# Single edits to a nanobody against a DUF177 protein

The starting design was a nanobody modelled against a DUF177 domain-containing protein from Verrucomicrobiota. All structures and outcomes here were computed from predicted models of the interface, and none was measured.

Target sequence: MIKIHINQIPEGETLHLEGEMDPASLGLEEGGAQPLGLLSYTLDVGLSAGGLFATGTLAQKMKMTCVSCLQPFEYCLMVENFALQKELDGCELVDLTFEVREDIHLLLPMHPRCDLGGDKKCPVQFPQRVASSQEVSEARPVWAALDHIKL

Starting nanobody: QVQLQESGGGLVQAGSSLRLACAATGSIDSNSFMGWYRQAPGKQRGMVAIIAGDGDTFYADSVKGRFTISRDNAKNTVYLQMNSLKPEDTATYYCHAAVPLGGSPRDRMHGYWGQGTQVTVSS

Predicted starting complex, target first:
Amino acid sequence: MIKIHINQIPEGETLHLEGEMDPASLGLEEGGAQPLGLLSYTLDVGLSAGGLFATGTLAQKMKMTCVSCLQPFEYCLMVENFALQKELDGCELVDLTFEVREDIHLLLPMHPRCDLGGDKKCPVQFPQRVASSQEVSEARPVWAALDHIKL
Amino acid sequence: QVQLQESGGGLVQAGSSLRLACAATGSIDSNSFMGWYRQAPGKQRGMVAIIAGDGDTFYADSVKGRFTISRDNAKNTVYLQMNSLKPEDTATYYCHAAVPLGGSPRDRMHGYWGQGTQVTVSS
Repeated sequence: MIKIHINQIPEGETLHLEGEMDPASLGLEEGGAQPLGLLSYTLDVGLSAGGLFATGTLAQKMKMTCVSCLQPFEYCLMVENFALQKELDGCELVDLTFEVREDIHLLLPMHPRCDLGGDKKCPVQFPQRVASSQEVSEARPVWAALDHIKL
Repeated sequence: QVQLQESGGGLVQAGSSLRLACAATGSIDSNSFMGWYRQAPGKQRGMVAIIAGDGDTFYADSVKGRFTISRDNAKNTVYLQMNSLKPEDTATYYCHAAVPLGGSPRDRMHGYWGQGTQVTVSS
């Protein structure tokens, strides 16, 4: 968790934070990614107009399964543009975990491929061809081979 | 969507002044946070100055009284006036903007970085 006590934030300056959090609350497995190690963060946090603002970077290593070759691969997700402003509403302790989760999920690849990081080539490359059937198939690797040929 | 372009860096002698400018292209909300960060070789990037949408300013302790941040919302530009420059101010200076996404119940923002401009202060 990333929790900040507002009395630690210097007036007219930002509080600089570097740390790690347990990725368990990020729900990465629901997005098809297994976390490898902790989420790391670097943040600058300040108080303005009765609220809290934060800017910084996030990094999370993860394992995913390539949708083309079905092999596992490692990927380091980088959020270099993390930013927020949050109303305090009289609270002295602020938790940024939910906002971190949302930014990470915005950048998770929907269709991960093992060449995503640019350091290897996927052994499977498909020029996309649409079967002539009217069926709408689920996203399963073998479904393209199961299109009905009788038509 | 937003690109930030820094200008005004250069080589100057200690005690001199420089004025950095950062022009934003694309949609920048007047409620955005804008600012300057700097990074010297072998050091971590650090905050120098931030100006909030309501005009509040924030400075690193090392630059208070010498540097002044300002913005011109009509030109989508933020400025850093750097007076009484010291050799320890030598760094690459990066513009930053945190732009509101709108409609978010927690006031989400998207951050943008410029490519940096070099400031070198000789003794």

Residues are numbered sequentially along each chain, not by an antibody numbering scheme.

The nanobody lay across a set of target strands. Its Phe33 in CDR1 and its Ile50 and Phe58 in CDR2 gathered around the target's Phe53, while its Tyr59 made a backbone hydrogen bond with the target's loop residue Gly12. In CDR3, Asp107, Met109 and Gly111 paired backbone to backbone with the target's Gln85, Ala83 and Asn81, respectively, and Arg108 formed salt bridges with Glu102 and Asp103 on a target helix. The framework also took part, with Tyr37 hydrogen bonded to the target's Thr55 and Gln44 to its Glu18.

## Mutant 1: tyrosine in place of Phe58

Tyrosine in place of Phe58 in CDR2 gave a poorer predicted binder than the starting design. The phenylalanine had rested against the target's Gly12, Glu13, Leu47, Ser48 and Phe53. Tyrosine kept most of this packing and added a hydrogen bond to the backbone of Leu47, but lost Ser48. A new hydrogen bond need not be a net gain, since a hydroxyl must give up water to make it, though the contacts did not establish the cause here.

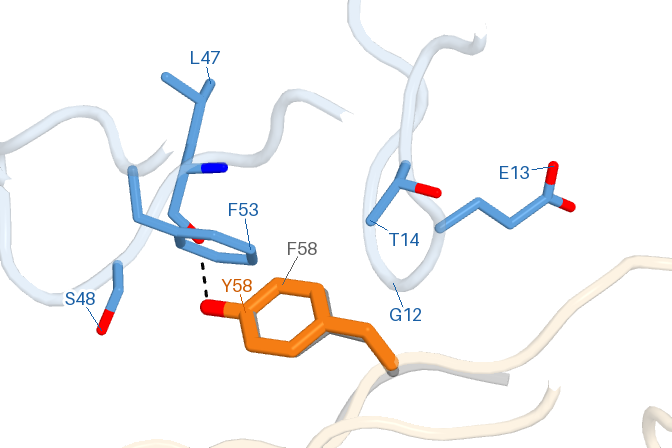
Tyrosine in place of the binder's Phe58 near the target's Gly12, Glu13, Leu47, Ser48 and Phe53, with the old side chain gray, the new one orange and target residues blue. The close-ups each come from a single predicted structure, whose polar contacts are dashed; the discussion ignores those that don't recur across predictions.

## Mutant 2: tyrosine in place of Met109

With tyrosine in place of Met109 in CDR3, predicted affinity fell sharply. Methionine had lain along the target's Ala83, Leu84 and Gln85, with its backbone hydrogen bonded to Ala83. The mutant could not be placed reliably on the target, so its contacts were unknown. A broad, rigid ring may not fit where a slender, flexible chain did.

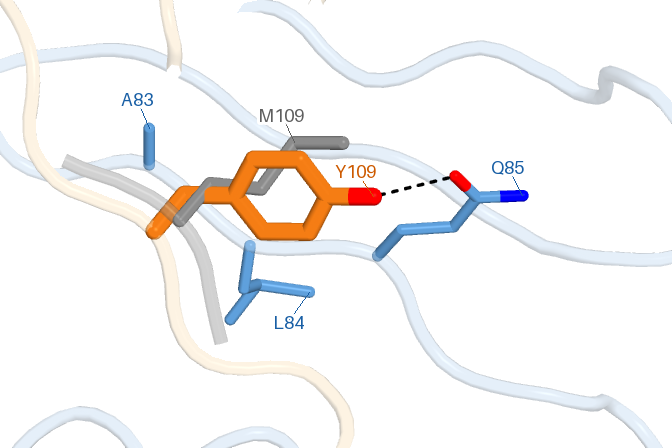
Tyrosine in place of the binder's Met109, with the target's Ala83, Leu84 and Gln85.

## Mutant 3: leucine in place of Phe58

Leucine in place of Phe58 was predicted to be strongly deleterious. No trustworthy model of the complex emerged. Leucine is hydrophobic too, but it is shorter and branched, and perhaps could not span the space between the target's Gly12 loop and Phe53. The starting design remained the best so far.

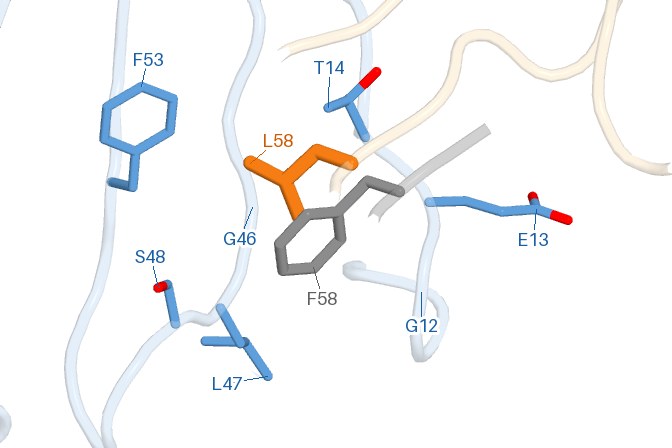
Leucine in place of the binder's Phe58, with target residues including Gly12, Glu13, Leu47, Ser48 and Phe53.

## Mutant 4: methionine in place of Ala52

Methionine in place of Ala52 in CDR2 made a far better predicted binder. Alanine had only grazed the target's Ser48, whereas methionine packed against both Ser48 and Phe53. The longer nonpolar chain probably filled unused space beside the target's aromatic ring.

Other contacts shifted as well. The binder's His96 gained a hydrogen bond to the target's Thr55 as Tyr37 lost its own, and the binder's Phe33 let go of the target's Ser48 and Gln85. This mutant became the best design so far, and Met52 was carried forward.

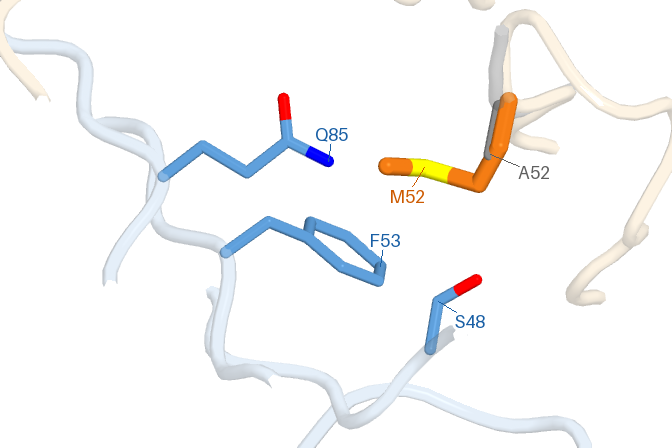
Methionine in place of the binder's Ala52, with the target's Ser48, Phe53 and Gln85.

## Mutant 5: tyrosine in place of Asp107

Tyrosine in place of Asp107 in CDR3 was predicted to be neutral. The backbone hydrogen bond with the target's Gln85 survived, as did packing on Lys86. The ring gave up packing on Gln85 and reached the target's Phe98 and Glu99, while the binder's neighboring Arg108 lost its salt bridges to Glu102 and Asp103. Gains and losses may have cancelled, and the edit was not kept.

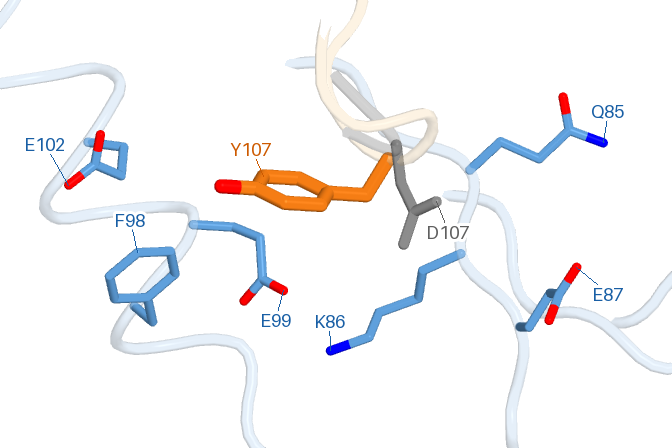
Tyrosine in place of the binder's Asp107, with the target's Gln85, Lys86, Glu87, Phe98, Glu99 and Glu102.

## Mutant 6: asparagine in place of Asp107

Predicted affinity held about level with asparagine in place of Asp107. Like tyrosine, it retained the backbone bond to the target's Gln85 and the packing on Lys86, and it also hydrogen bonded to Glu99. Together these mutants suggested that the position contributed mainly through its backbone and did not need a negative charge. Asp107 stayed.

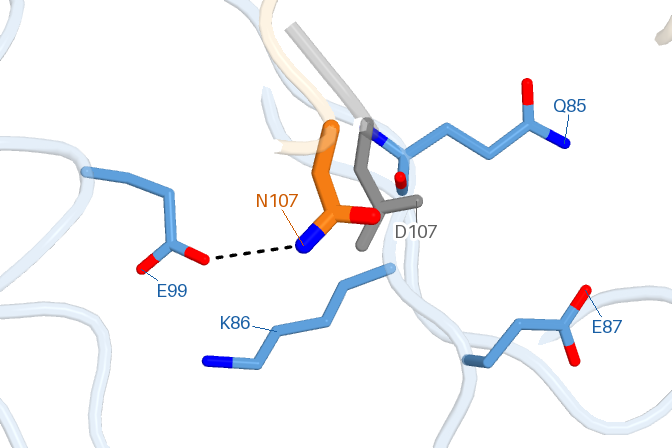
Asparagine in place of the binder's Asp107, with the target's Gln85, Lys86, Glu87 and Glu99.

## Mutant 7: threonine in place of Arg108

Threonine in place of Arg108 in CDR3 was predicted to be harmful. In the best design so far, arginine packed on the target's Glu99 and formed salt bridges with Glu102 and Asp103. Threonine made only glancing contact with Ala83, Glu102 and Asp103, and was probably too short to engage this acidic patch. Elsewhere, the binder's Phe33 regained the target's Gln85, while its His110 stopped packing on the target's Asn81.

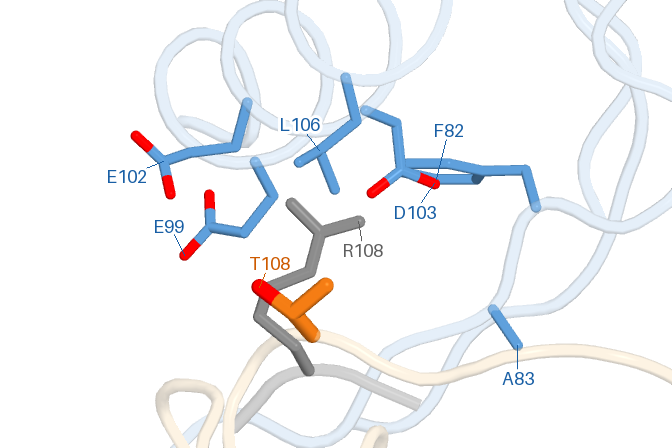
Threonine in place of the binder's Arg108, with target residues including Ala83, Glu99, Glu102 and Asp103.

## Mutant 8: threonine in place of Phe33

A much poorer predicted binder resulted from threonine in place of Phe33 in CDR1. The original ring had packed against the target's Phe53, and without it the binding mode was too uncertain to interpret. A small polar side chain presumably left a gap in the hydrophobic cluster around that target residue.

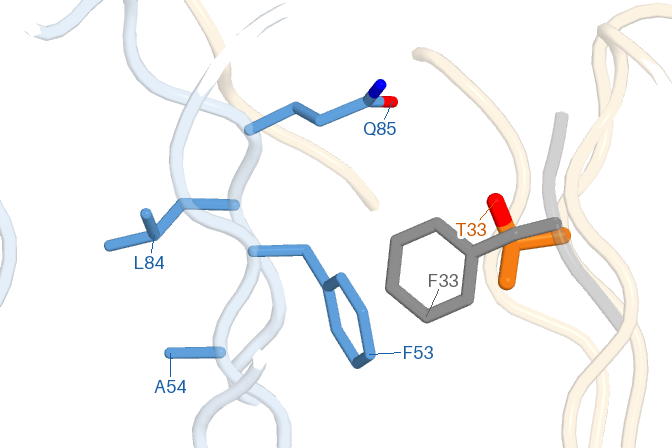
Threonine in place of the binder's Phe33, with the target's Phe53, Ala54, Leu84 and Gln85.

## Mutant 9: leucine in place of Gly111

Leucine in place of Gly111 in CDR3 lowered predicted affinity steeply. Glycine had made a backbone hydrogen bond with the target's Asn81. Leucine packed on Asn81 and Ala83 but lost that bond, suggesting that its bulk held the two backbones apart.

The change spread across the interface. The binder's His96 lost its hold on the target's Thr55, and its Gln44 lost the target's Glu18. New contacts from the binder's Phe33 and Tyr37 to Thr55, and from Tyr37 to the target's Asp44, did not compensate.

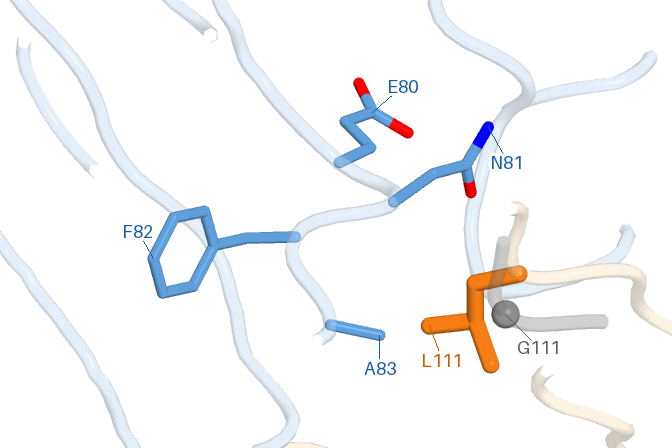
Leucine in place of the binder's Gly111, with the target's Glu80, Asn81, Phe82 and Ala83.

## Mutant 10: lysine in place of Gly111

Lysine in place of Gly111 was predicted to be very harmful. This mutant had no dependable modelled position on the target. Since both a nonpolar and a charged side chain fared badly, the position seemed to depend on glycine's small size or backbone freedom to pair with the target's Asn81.

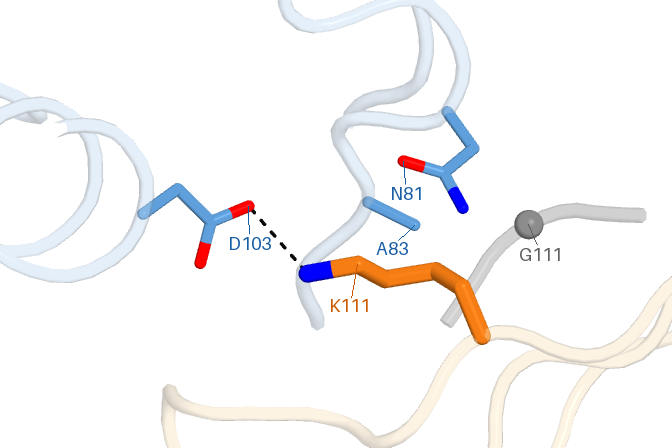
Lysine in place of the binder's Gly111, with the target's Asn81, Ala83 and Asp103.

## Mutant 11: tryptophan in place of Ile50

With tryptophan in place of Ile50 in CDR2, the nanobody was a far poorer predicted binder. Isoleucine had packed on the target's Phe53, and tryptophan touched both Phe53 and Thr55. The binder's Tyr37 and Met47 gained contacts with the target's Asp44, and its Phe58 with Thr14. However, hydrogen bonds from the binder's Gln44 and Asp56 to the target's Glu18 and Ser48, respectively, disappeared. The large ring may have crowded an already filled site and shifted the nanobody.

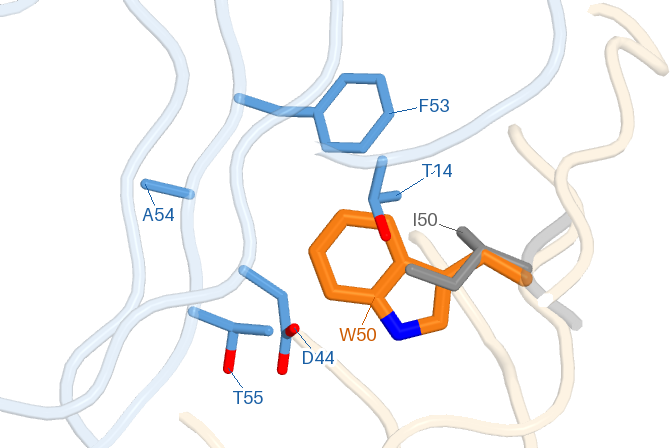
Tryptophan in place of the binder's Ile50, with the target's Thr14, Asp44, Phe53, Ala54 and Thr55.

## Mutant 12: histidine in place of Arg108

Histidine in place of Arg108 was predicted to be harmless, though no improvement. Arginine's salt bridges gave way to packing on the target's Glu102 and a hydrogen bond to Asp103. The binder's Asp56, His96 and His110 also shed contacts without evident cost. Unlike threonine, histidine still engaged the acidic patch, so reach and hydrogen bonding may have mattered more than a full positive charge. Arg108 was retained.

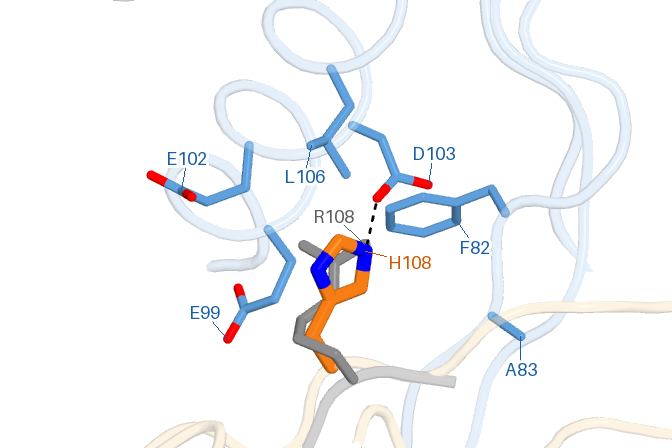
Histidine in place of the binder's Arg108, with target residues including Glu99, Glu102, Asp103 and Leu106.

## Mutant 13: lysine in place of Phe58

Lysine in place of Phe58 left predicted affinity essentially unchanged. It packed on the target's Gly12, Glu13 and Phe53 and hydrogen bonded to the backbone of Leu47, although it no longer packed on Leu47 or Ser48. The binder's Arg108 also lost its salt bridge to the target's Glu102.

An aromatic ring was therefore not essential, and lysine's long chain may have supplied the reach that leucine lacked. The contacts did not explain why it fared better than tyrosine, which made similar ones. Phe58 stayed.

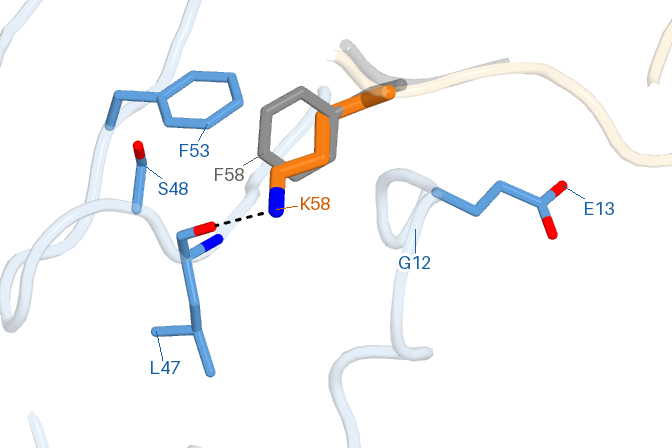
Lysine in place of the binder's Phe58, with the target's Gly12, Glu13, Leu47, Ser48 and Phe53.

## Mutant 14: isoleucine in place of Tyr59

Predicted affinity rose with isoleucine in place of Tyr59 in CDR2. Both residues made the same backbone hydrogen bond with the target's Gly12, so direct contacts did not explain the gain. Isoleucine favors an extended backbone and may have subtly adjusted how the nanobody sat.

Elsewhere, the binder's Phe33 gained packing on the target's Thr55, and its Tyr37 packed against and hydrogen bonded to the target's Asp44. The bond from the binder's Gln44 to the target's Glu18 was lost. The best design so far now carried Met52 and Ile59.

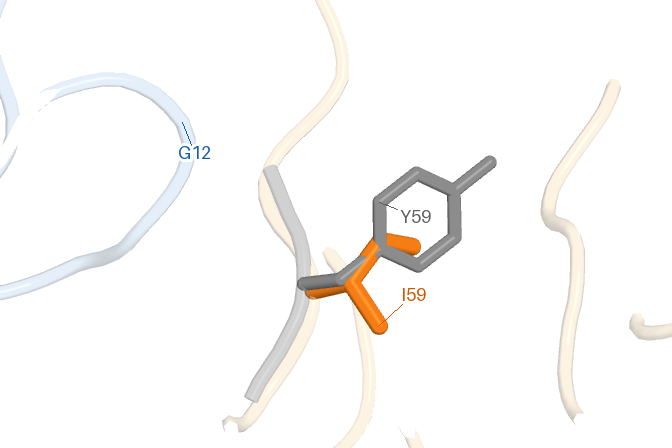
Isoleucine in place of the binder's Tyr59, with the target's Gly12.

## Mutant 15: tyrosine in place of Phe58

On this updated background, tyrosine in place of Phe58 was predicted to be deleterious. As before, it gained a hydrogen bond to the backbone of the target's Leu47 and lost packing on Ser48. The binder's Phe33 also left the target's Thr55, its Tyr37 moved from the target's Asp44 to Thr55, and its Asp61 gained a backbone hydrogen bond to the target's Glu13. Because lysine had lost Ser48 without penalty, a more plausible cause was the awkward fit of a hydroxyl fixed to a rigid ring.

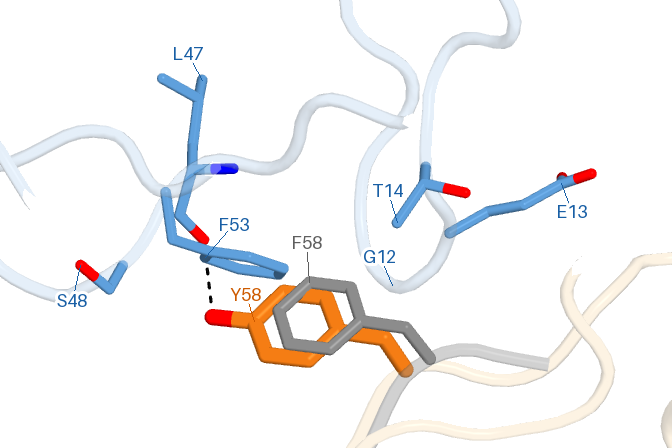
Tyrosine in place of the binder's Phe58, with the target's Gly12, Glu13, Thr14, Leu47, Ser48 and Phe53.

## Mutant 16: serine in place of Arg108

Serine in place of Arg108 yielded a poorer predicted binder than the best design so far. In that design, arginine packed on the target's Glu102 and formed a salt bridge with it. Serine merely brushed Ala83, Glu99, Glu102 and Asp103. The binder's Tyr37 also lost the target's Asp44, and its His96 stopped packing on the target's Thr55. As with threonine, a short side chain apparently could not reach the acidic patch well enough.

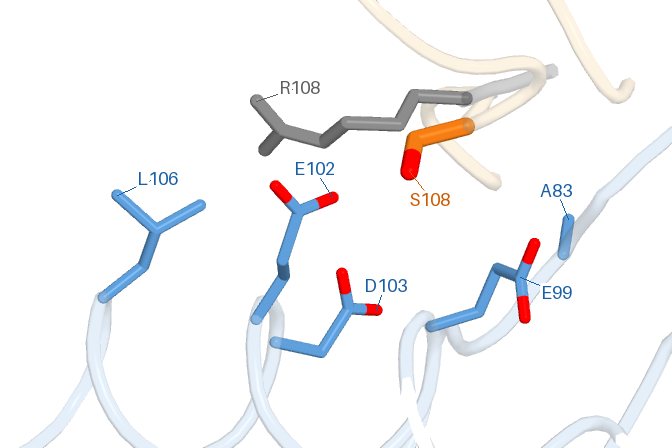
Serine in place of the binder's Arg108, with the target's Ala83, Glu99, Glu102, Asp103 and Leu106.

## Mutant 17: tyrosine in place of His110

Tyrosine in place of His110 in CDR3 was predicted to be beneficial. Both residues packed on the target's Asn81 and hydrogen bonded to it, leaving the improvement unexplained by any new contact. The larger ring may simply have covered that residue better. The edit was kept.

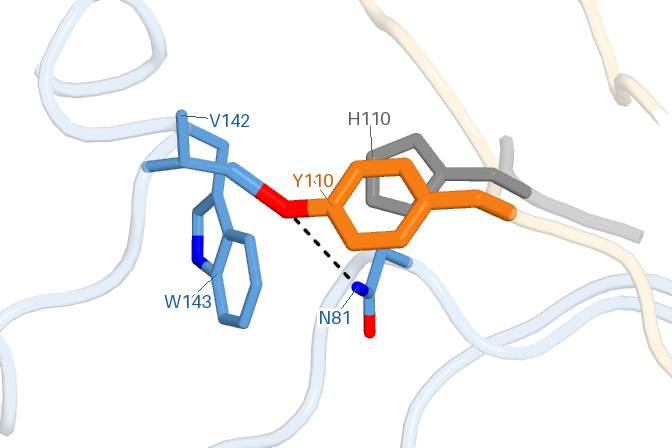
Tyrosine in place of the binder's His110, with the target's Asn81, Val142 and Trp143.

## The final design

The best design overall was mutant 17, which combined methionine in place of Ala52, isoleucine in place of Tyr59 and tyrosine in place of His110. It was a far better predicted binder than the starting design, and its interface was modelled with confidence.

Final nanobody: QVQLQESGGGLVQAGSSLRLACAATGSIDSNSFMGWYRQAPGKQRGMVAIIMGDGDTFIADSVKGRFTISRDNAKNTVYLQMNSLKPEDTATYYCHAAVPLGGSPRDRMYGYWGQGTQVTVSS

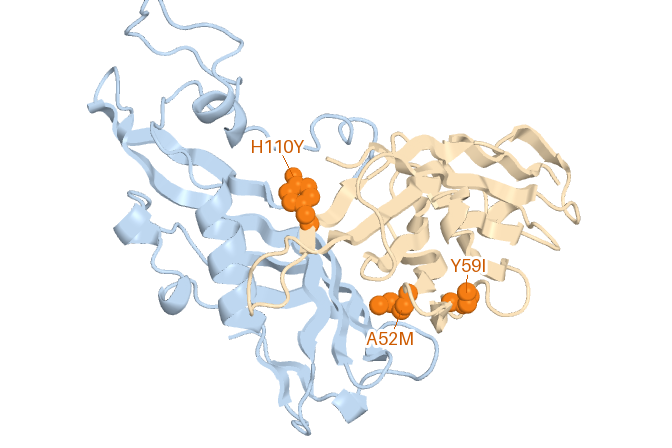
The whole final complex, with the target pale blue, the binder pale orange and the side chains that differ from the start shown as orange spheres.

## What this target wants from a binder

The predictions favored a closely fitted hydrophobic cluster around the target's Phe53, formed by the binder's Phe33, Ile50, Met52 and Phe58. The largest gain came from extending position 52 to methionine, whereas threonine at 33, tryptophan at 50 and leucine at 58 were very costly. Position 58 tolerated lysine but not tyrosine, and isoleucine was preferred to tyrosine at 59.

They also favored backbone pairing of CDR3 with the target's Asn81, Ala83 and Gln85. On the binder, this went with glycine at 111, flexible methionine at 109 and tyrosine at 110, while 107 accepted varied side chains. Binder position 108 did best with arginine or histidine, polar residues long enough to reach the target's Glu102 and Asp103. The changes to avoid were short side chains at 108, added bulk at 50, 109 or 111, and extra contacts gained at the expense of backbone pairing.